The starting design was a nanobody of 116 residues that sat against strands and neighbouring loops of its target, a DUF2251 domain-containing protein from Sphingomonas. Every structure and binding verdict here came from computation, not measurement.

Target sequence: MPHHFAVIDIYESAIQSKGQFGVVFKRDDESAYFYLLDMHKPAGNAIIAALDVGPAISVRSDAPVRVRWSEVSSVAGLFVGDVLTAIFETHSDEPKGRFVMHEDFRLF

Starting nanobody: QVQLQESGGGLVQAGGSLRLSCAASGNIFSNSFMGWYRQAPGKEREFVAGIDSSGTYYADSVKGRFTISRDNAKNTVYLQMNSLKPEDTAVYYCAAFNLRGLTYYWGQGTQVTVSS

Predicted starting complex, target first:
């Protein structure tokens, strides 16, 4: 029996080993987003970047999603069915999420 | 809702030790990040140490001197602070970050003063 508060929410998260940045993948039945968080910010909105990954996820709704950090390159990756799909790069002046390009695969 | 209460702060001489405790009330998700932050007068709040299900994290300035740990039965996080220095003087805050809601919960803070 569904509750009024219940929507199927999927969460995957990873915190960089230094503890400053984190990433969260969040999916419900309407959207899927990959977020970059600055854990050093005081209370309020920790989100510093967001990428809409809905199109990349919706056609493979049964594939497991994982997120993890590449500690060598300060890059977080979103993996769909073990395939690197999107990244955040934290050492750029404008940390923005993007879908992967061929050369990104070496980062992990 | 989550309430956090710090304890264990005080005045200590340089080279000494203190152990801070943070008791959490309410429902903490098992994968929530919990951490310690500090704020010295006139400075911004800065990260000190954190713990989640994957491990522990430390700011470079405290690595090797401070140890974070968690007792899940008591719903409490600890910060063991050794080899304290005057620059460790600050108000120390416990925080819990709810990754599902992307929100922080903060304690009221406990003062740590390290005298030379």

Residues are numbered sequentially along each chain, not by an antibody scheme. In the binder's CDR3 loop, Phe97 and Leu102 covered a hydrophobic patch formed by target Val24, Tyr35, Leu37, Met39, Ala46 and Ile47, while Arg100 rested on target Tyr11. Phe33 in CDR1 and Tyr57 in CDR2 both met target Ile15. Binder Tyr37 and Tyr104 hydrogen-bonded to the backbone of target Met39, and the framework's Phe47 and Trp106 leaned on target loops.

Round 1 changed phenylalanine 33 to serine and leucine 102 to tryptophan, and the predicted effect on binding was a loss. Phe33 had touched target Ile15 and Met39, and Leu102 had lain in the hydrophobic patch. The variant could not be placed reliably, so lost packing at 33 and crowding at 102 were only possible explanations.

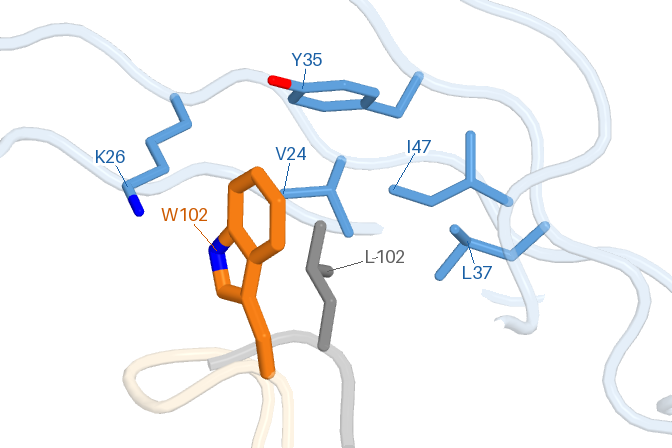
Leucine 102 to tryptophan is overlaid on the earlier pose near target Val24, Tyr35 and Ile47, with the old side chain gray, the new one orange and target residues blue. Throughout, dashed lines are the polar contacts of just the one model drawn; the description keeps to bonds found in a majority of the models.

Round 2 tested tyrosine 57 to tryptophan with phenylalanine 97 to tyrosine, and the computed verdict was detrimental. Tyr57 had lain along target Ile15, Gln16 and Ser17, and Phe97 against target Leu37, Met39 and Ala46. No dependable pose showed how either larger side chain fitted.

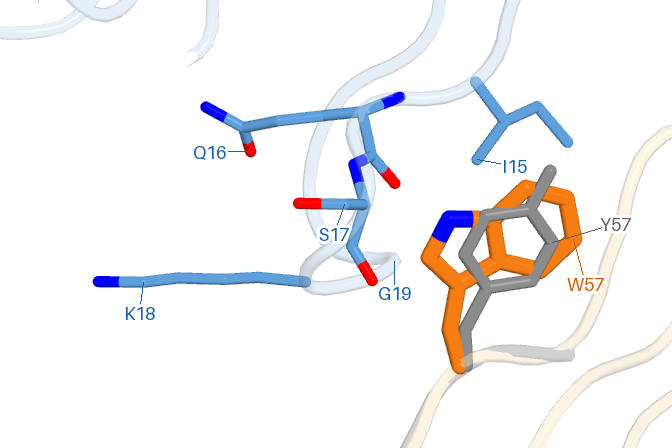
Tyrosine 57 to tryptophan is overlaid on the earlier pose beside target Ile15 through Gly19.

With tyrosine 57 to tryptophan and leucine 99 to proline in round 3, predicted binding fell. Leu99 had only grazed target Ser13, Val24 and Leu37, and the new contacts were uncertain. Proline may have distorted CDR3, although tryptophan, shared with the previous round, was also suspect.

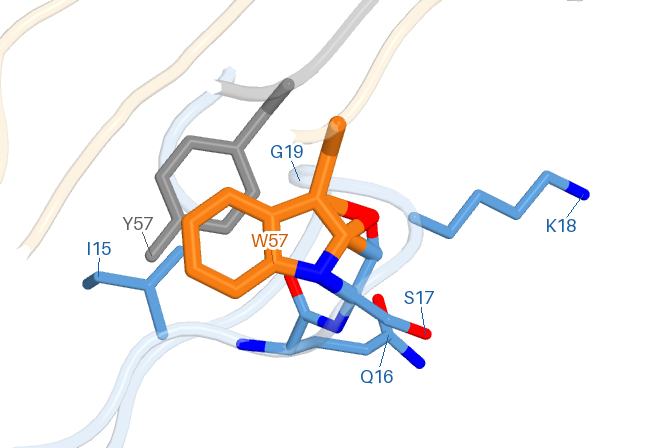
Tyrosine 57 to tryptophan is shown with target Ile15, Gln16 and Ser17.

The round 4 variant, aspartate 52 to glutamine, showed far better predicted binding. Aspartate had scarcely reached target Ile15, whereas glutamine packed against it; a longer, uncharged side chain plausibly suited that hydrophobic neighbour. The nanobody also shifted, gaining hydrogen bonds from its Asn31 to target Tyr11 and from its Arg100 backbone to target Lys26. Binder Phe47 lost its packing with target Gly19, as did Tyr104 with target Met39. This became the best design so far.

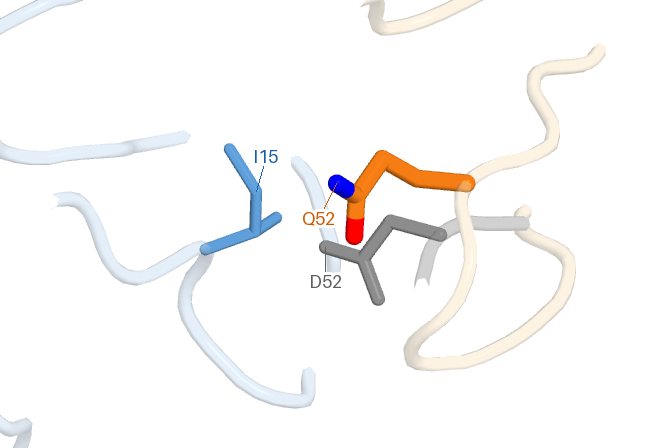
Aspartate 52 to glutamine is shown beside target Ile15.

In round 5, the prediction for phenylalanine 33 to methionine with leucine 99 to arginine was a large loss. In the shifted pose, Phe33 had contacted target Met39, and Leu99 target Val24. The variant's placement was unclear, but burying arginine's charge on a hydrophobic surface could have been costly.

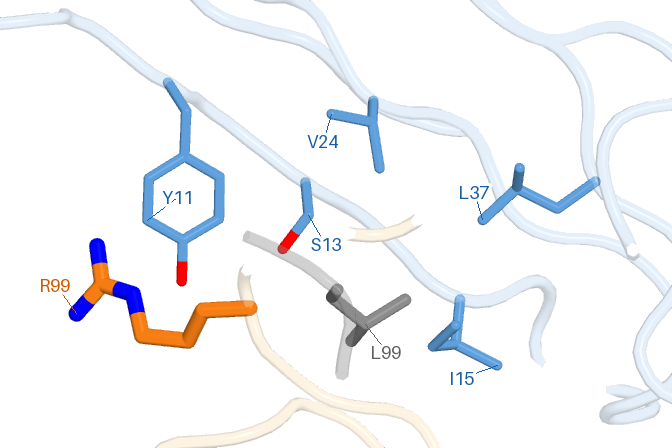
Leucine 99 to arginine is overlaid on the earlier pose near target Ser13, Val24 and Leu37.

Round 6 paired asparagine 31 to glutamine with leucine 102 to glycine, computed to be strongly detrimental. Asn31 had bonded to target Tyr11, and Leu102 had covered target Val24, Tyr35 and Ile47. Glycine left no side chain for that patch, a likely cost, though no trustworthy pose emerged and neither mutation was tested alone.

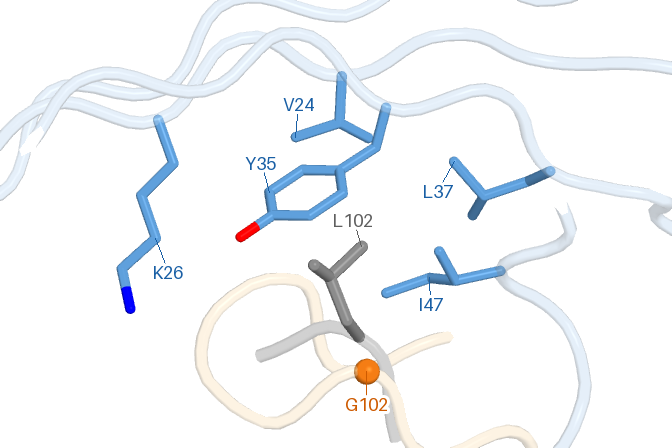
Leucine 102 to glycine is shown with target Val24, Tyr35 and Ile47.

With arginine 100 to isoleucine in round 7, predicted binding fell sharply. The backbone hydrogen bond to target Lys26 survived, but packing against target Tyr11 disappeared, and binder Trp106 lost target Pro42. The short, branched isoleucine apparently could not replace arginine's long side chain beside the aromatic ring.

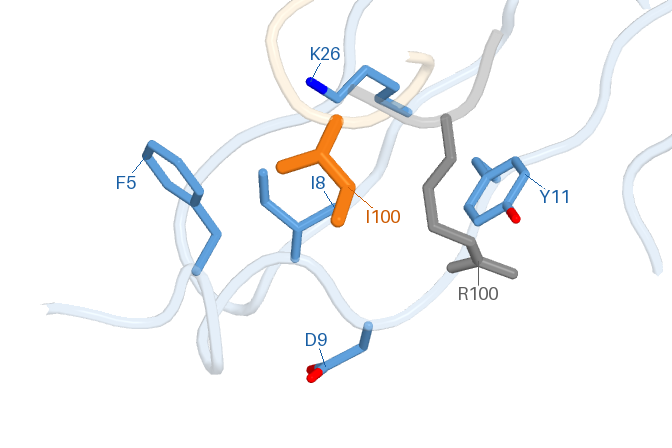
Arginine 100 to isoleucine is shown with target Asp9, Tyr11 and Lys26.

The round 8 variant, serine 54 to methionine with tyrosine 57 to leucine, showed much poorer modelled binding. Ser54 had skimmed target Ile15, while Tyr57 had spanned target Ile15, Lys18 and Gly19. Leucine cannot hydrogen-bond to a loop through its side chain, but without a reliable structure the cause remained open.

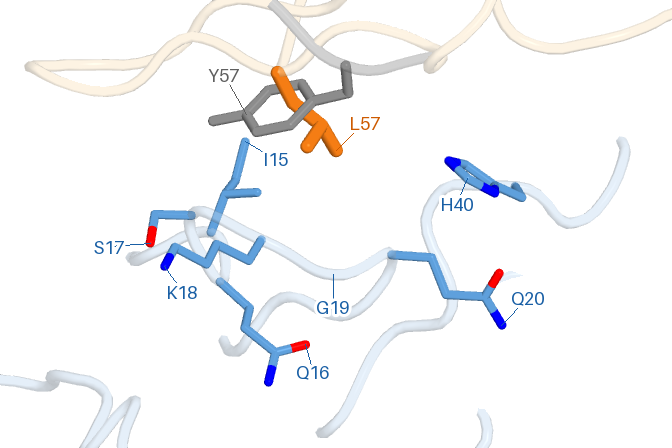
Tyrosine 57 to leucine is shown with target Ile15, Lys18 and Gly19.

In round 9, the prediction for phenylalanine 97 to tyrosine with glycine 101 to leucine was a gain. Tyr97 kept the ring's contacts with target Leu37, Met39 and Ala46, and Leu101 brushed target Lys26 where glycine had made no lasting contact. Binder Tyr57 gained packing with target Ser17, and Leu99 with target Ser13. Replacing glycine may have steadied CDR3, but the credit could not be divided. Both mutations joined Gln52 in the best design so far.

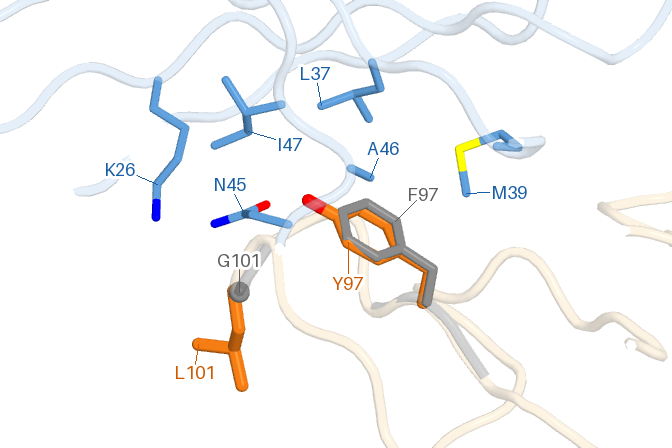
Phenylalanine 97 to tyrosine and glycine 101 to leucine are shown with target Lys26, Leu37, Met39 and Ala46.

Round 10 tested tyrosine 57 to glutamine, and the computed effect was negligible. Packing along target Ile15, Ser17, Lys18 and Gly19 gave way to hydrogen bonds with the backbone of target Gln16 and Gly19. Binder Tyr104 also bonded to the backbone of target Lys41. Polar contacts seemed to compensate for the missing ring, but with no clear gain, tyrosine stayed.

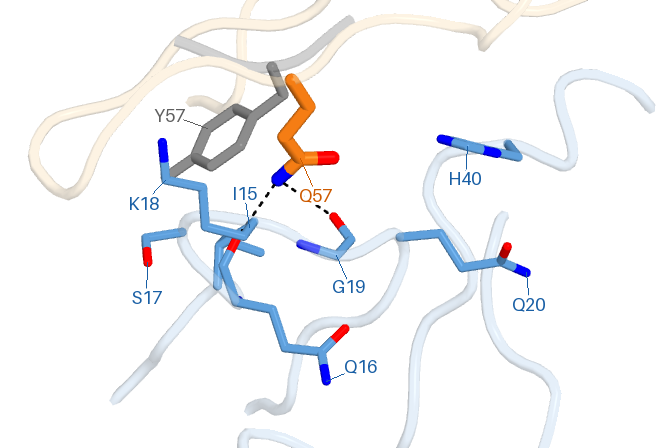
Tyrosine 57 to glutamine is shown beside target Ile15 through Gln20.

With leucine 99 to glycine and arginine 100 to tyrosine in round 11, predicted binding dropped steeply. Leu99 had contacted target Ser13, Ile15 and Val24, and Arg100 had by now formed a salt bridge with target Asp9. The new pose was uncertain, but losing either the hydrophobic side chain or the charge could have mattered.

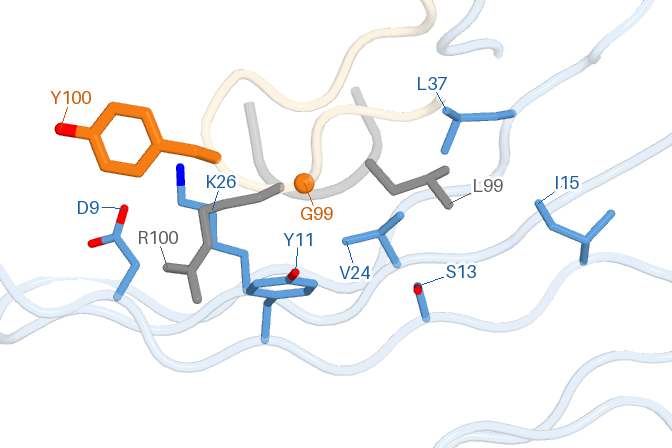
Leucine 99 to glycine and arginine 100 to tyrosine are shown with target Asp9, Tyr11, Ile15 and Val24.

The round 12 variant, leucine 101 to isoleucine, showed essentially unchanged predicted binding. Both side chains made only glancing contact with target Lys26, so their branching probably mattered little. Leucine was retained.

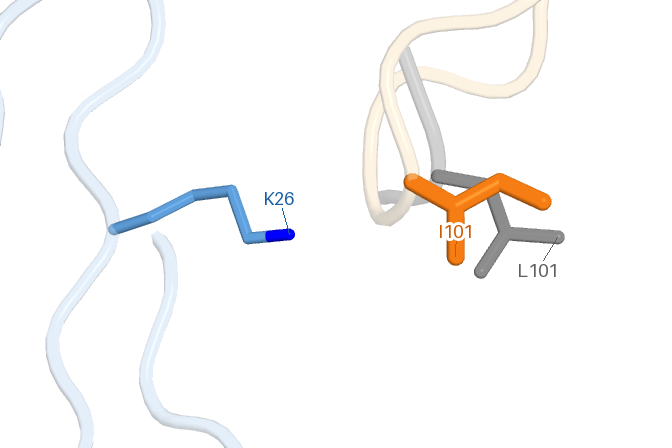
Leucine 101 to isoleucine is shown beside target Lys26.

In round 13, the prediction for leucine 99 to asparagine was a large loss. A polar amide replaced a similarly sized hydrocarbon that had rested on target Ser13, Ile15 and Val24. Although the variant had no convincing pose, this single mutation suggested that position 99 needed hydrophobic character.

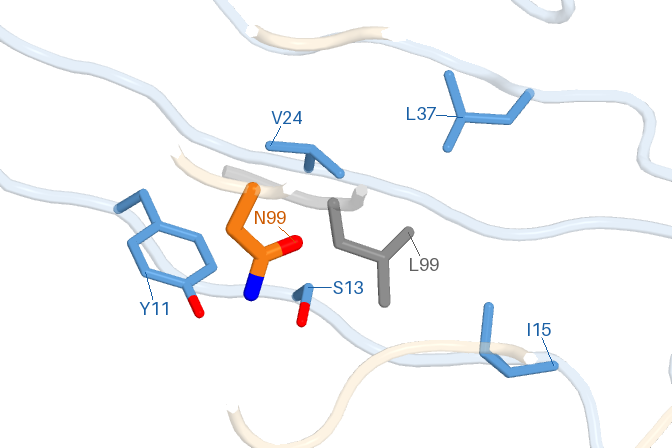
Leucine 99 to asparagine is overlaid on the earlier pose near target Ser13, Ile15 and Val24.

Round 14 combined tyrosine 97 to tryptophan with tyrosine 104 to methionine, and the computed verdict was strongly detrimental. Trp97 kept the same partners, but Met104 met target Ala43 instead of Pro42 and Ala46. The nanobody moved: its Tyr37 and Arg45 left target Pro42, and its Asn31 lost the bond to target Tyr11. New packing elsewhere, against target His40 and Tyr11, evidently did not compensate.

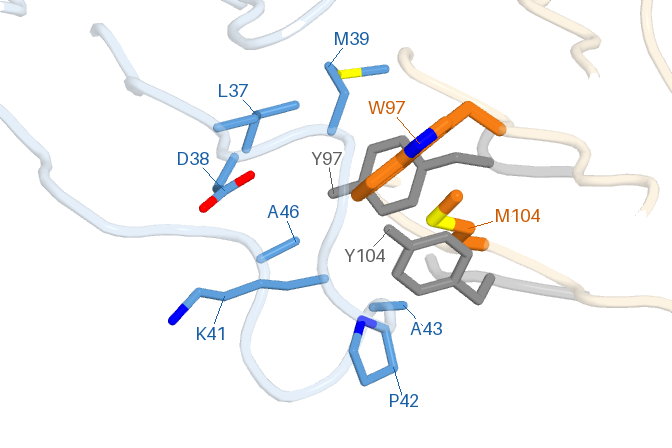
Tyrosine 97 to tryptophan and tyrosine 104 to methionine are shown with target Leu37, Met39, Pro42, Ala43 and Ala46.

With phenylalanine 33 to isoleucine and tyrosine 57 to arginine in round 15, modelled binding fell a long way. Phe33 had bridged target Ile15 and Met39, and Tyr57 had lined the target loop containing Lys18. Poorer packing at 33 or repulsion between arginine and that lysine was plausible, but the structure was too uncertain to tell.

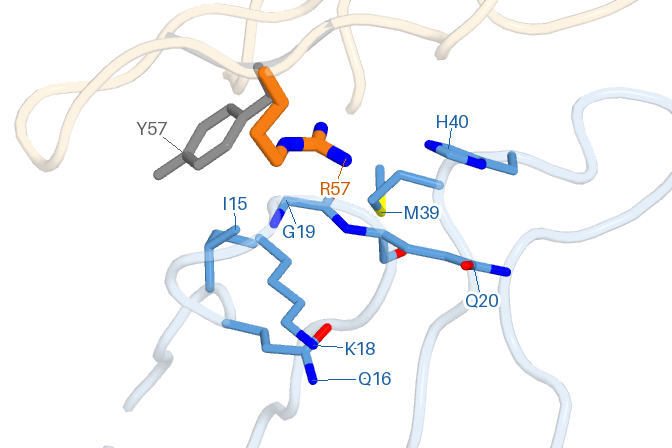
Tyrosine 57 to arginine is overlaid on the earlier pose near target Ile15, Lys18 and Gly19.

The round 16 variant, arginine 100 to tyrosine with tyrosine 104 to alanine, showed far poorer predicted binding. Tyr100 preserved the contacts with target Tyr11 and Lys26 but not the salt bridge to Asp9. Ala104 merely grazed target Ala43 and Gly44, where tyrosine had covered Pro42 and Ala46. Binder Gln52, Tyr97 and Leu99 also lost packing, suggesting that the pair loosened the wider interface.

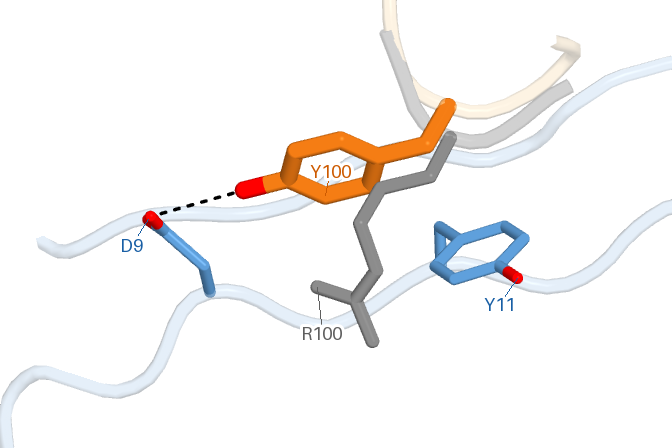
Arginine 100 to tyrosine is shown with target Asp9 and Tyr11.

In round 17, the prediction for leucine 99 to phenylalanine with threonine 103 to leucine was a gain. Phe99 retained target Ser13, Ile15 and Val24 and added Leu37, consistent with a larger hydrophobic group covering the strands more fully. Leu103 lightly touched target Asn45, whereas threonine had had no stable partner. Binder Tyr104 gained packing with target Met39 and a backbone hydrogen bond to target Asn45. In exchange, binder Asn31, Tyr97 and Leu102 lost contacts with target Tyr11, Ala46 and Leu37, respectively. Both mutations were kept, their separate contributions unknown.

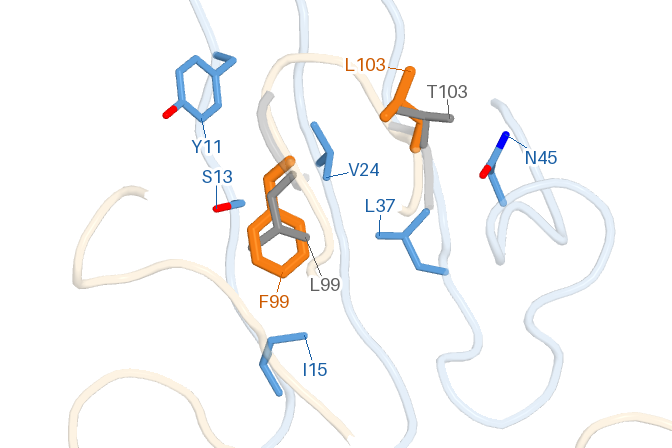
Leucine 99 to phenylalanine and threonine 103 to leucine are shown with target Ser13, Ile15, Val24, Leu37 and Asn45.

This was the best design overall, carrying Gln52, Tyr97, Phe99, Leu101 and Leu103. Its interface was modelled with confidence, and its predicted binding was far better than that of the starting design.

Final nanobody: QVQLQESGGGLVQAGGSLRLSCAASGNIFSNSFMGWYRQAPGKEREFVAGIQSSGTYYADSVKGRFTISRDNAKNTVYLQMNSLKPEDTAVYYCAAYNFRLLLYYWGQGTQVTVSS

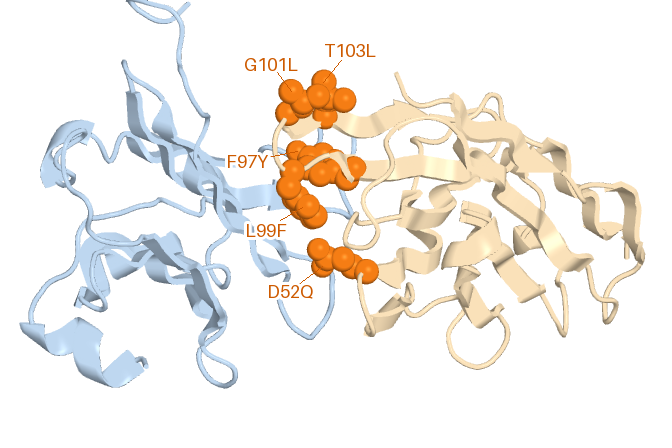
The final complex is shown with the target pale blue, the binder pale orange and the mutated side chains as orange spheres.

Against this target, the predictions favored a hydrophobic CDR3 centre: phenylalanine at binder position 99 over target Ile15, Val24 and Leu37, leucine at 102 against target Tyr35 and Ile47, and tyrosines at 97 and 104 around target Met39 and Asn45. Beside it, they favored arginine at 100, which met both target Asp9 and Tyr11, and neutral glutamine over aspartate at 52, the only gain traced to a single mutation. Binder Phe33, Tyr37, Phe47 and Trp106 held the target stretch from Met39 to Pro42. Binder position 57 accepted tyrosine or glutamine, and 101 leucine or isoleucine.

The clearest things to avoid were polar asparagine at 99 and isoleucine at 100. On the weaker evidence of paired mutations, the predictions also disfavored charge, glycine or proline at 99, glycine at 102, tyrosine at 100, leucine or arginine at 57, tryptophan at 57, 97 or 102, and removal of the aromatic rings at 33 and 104.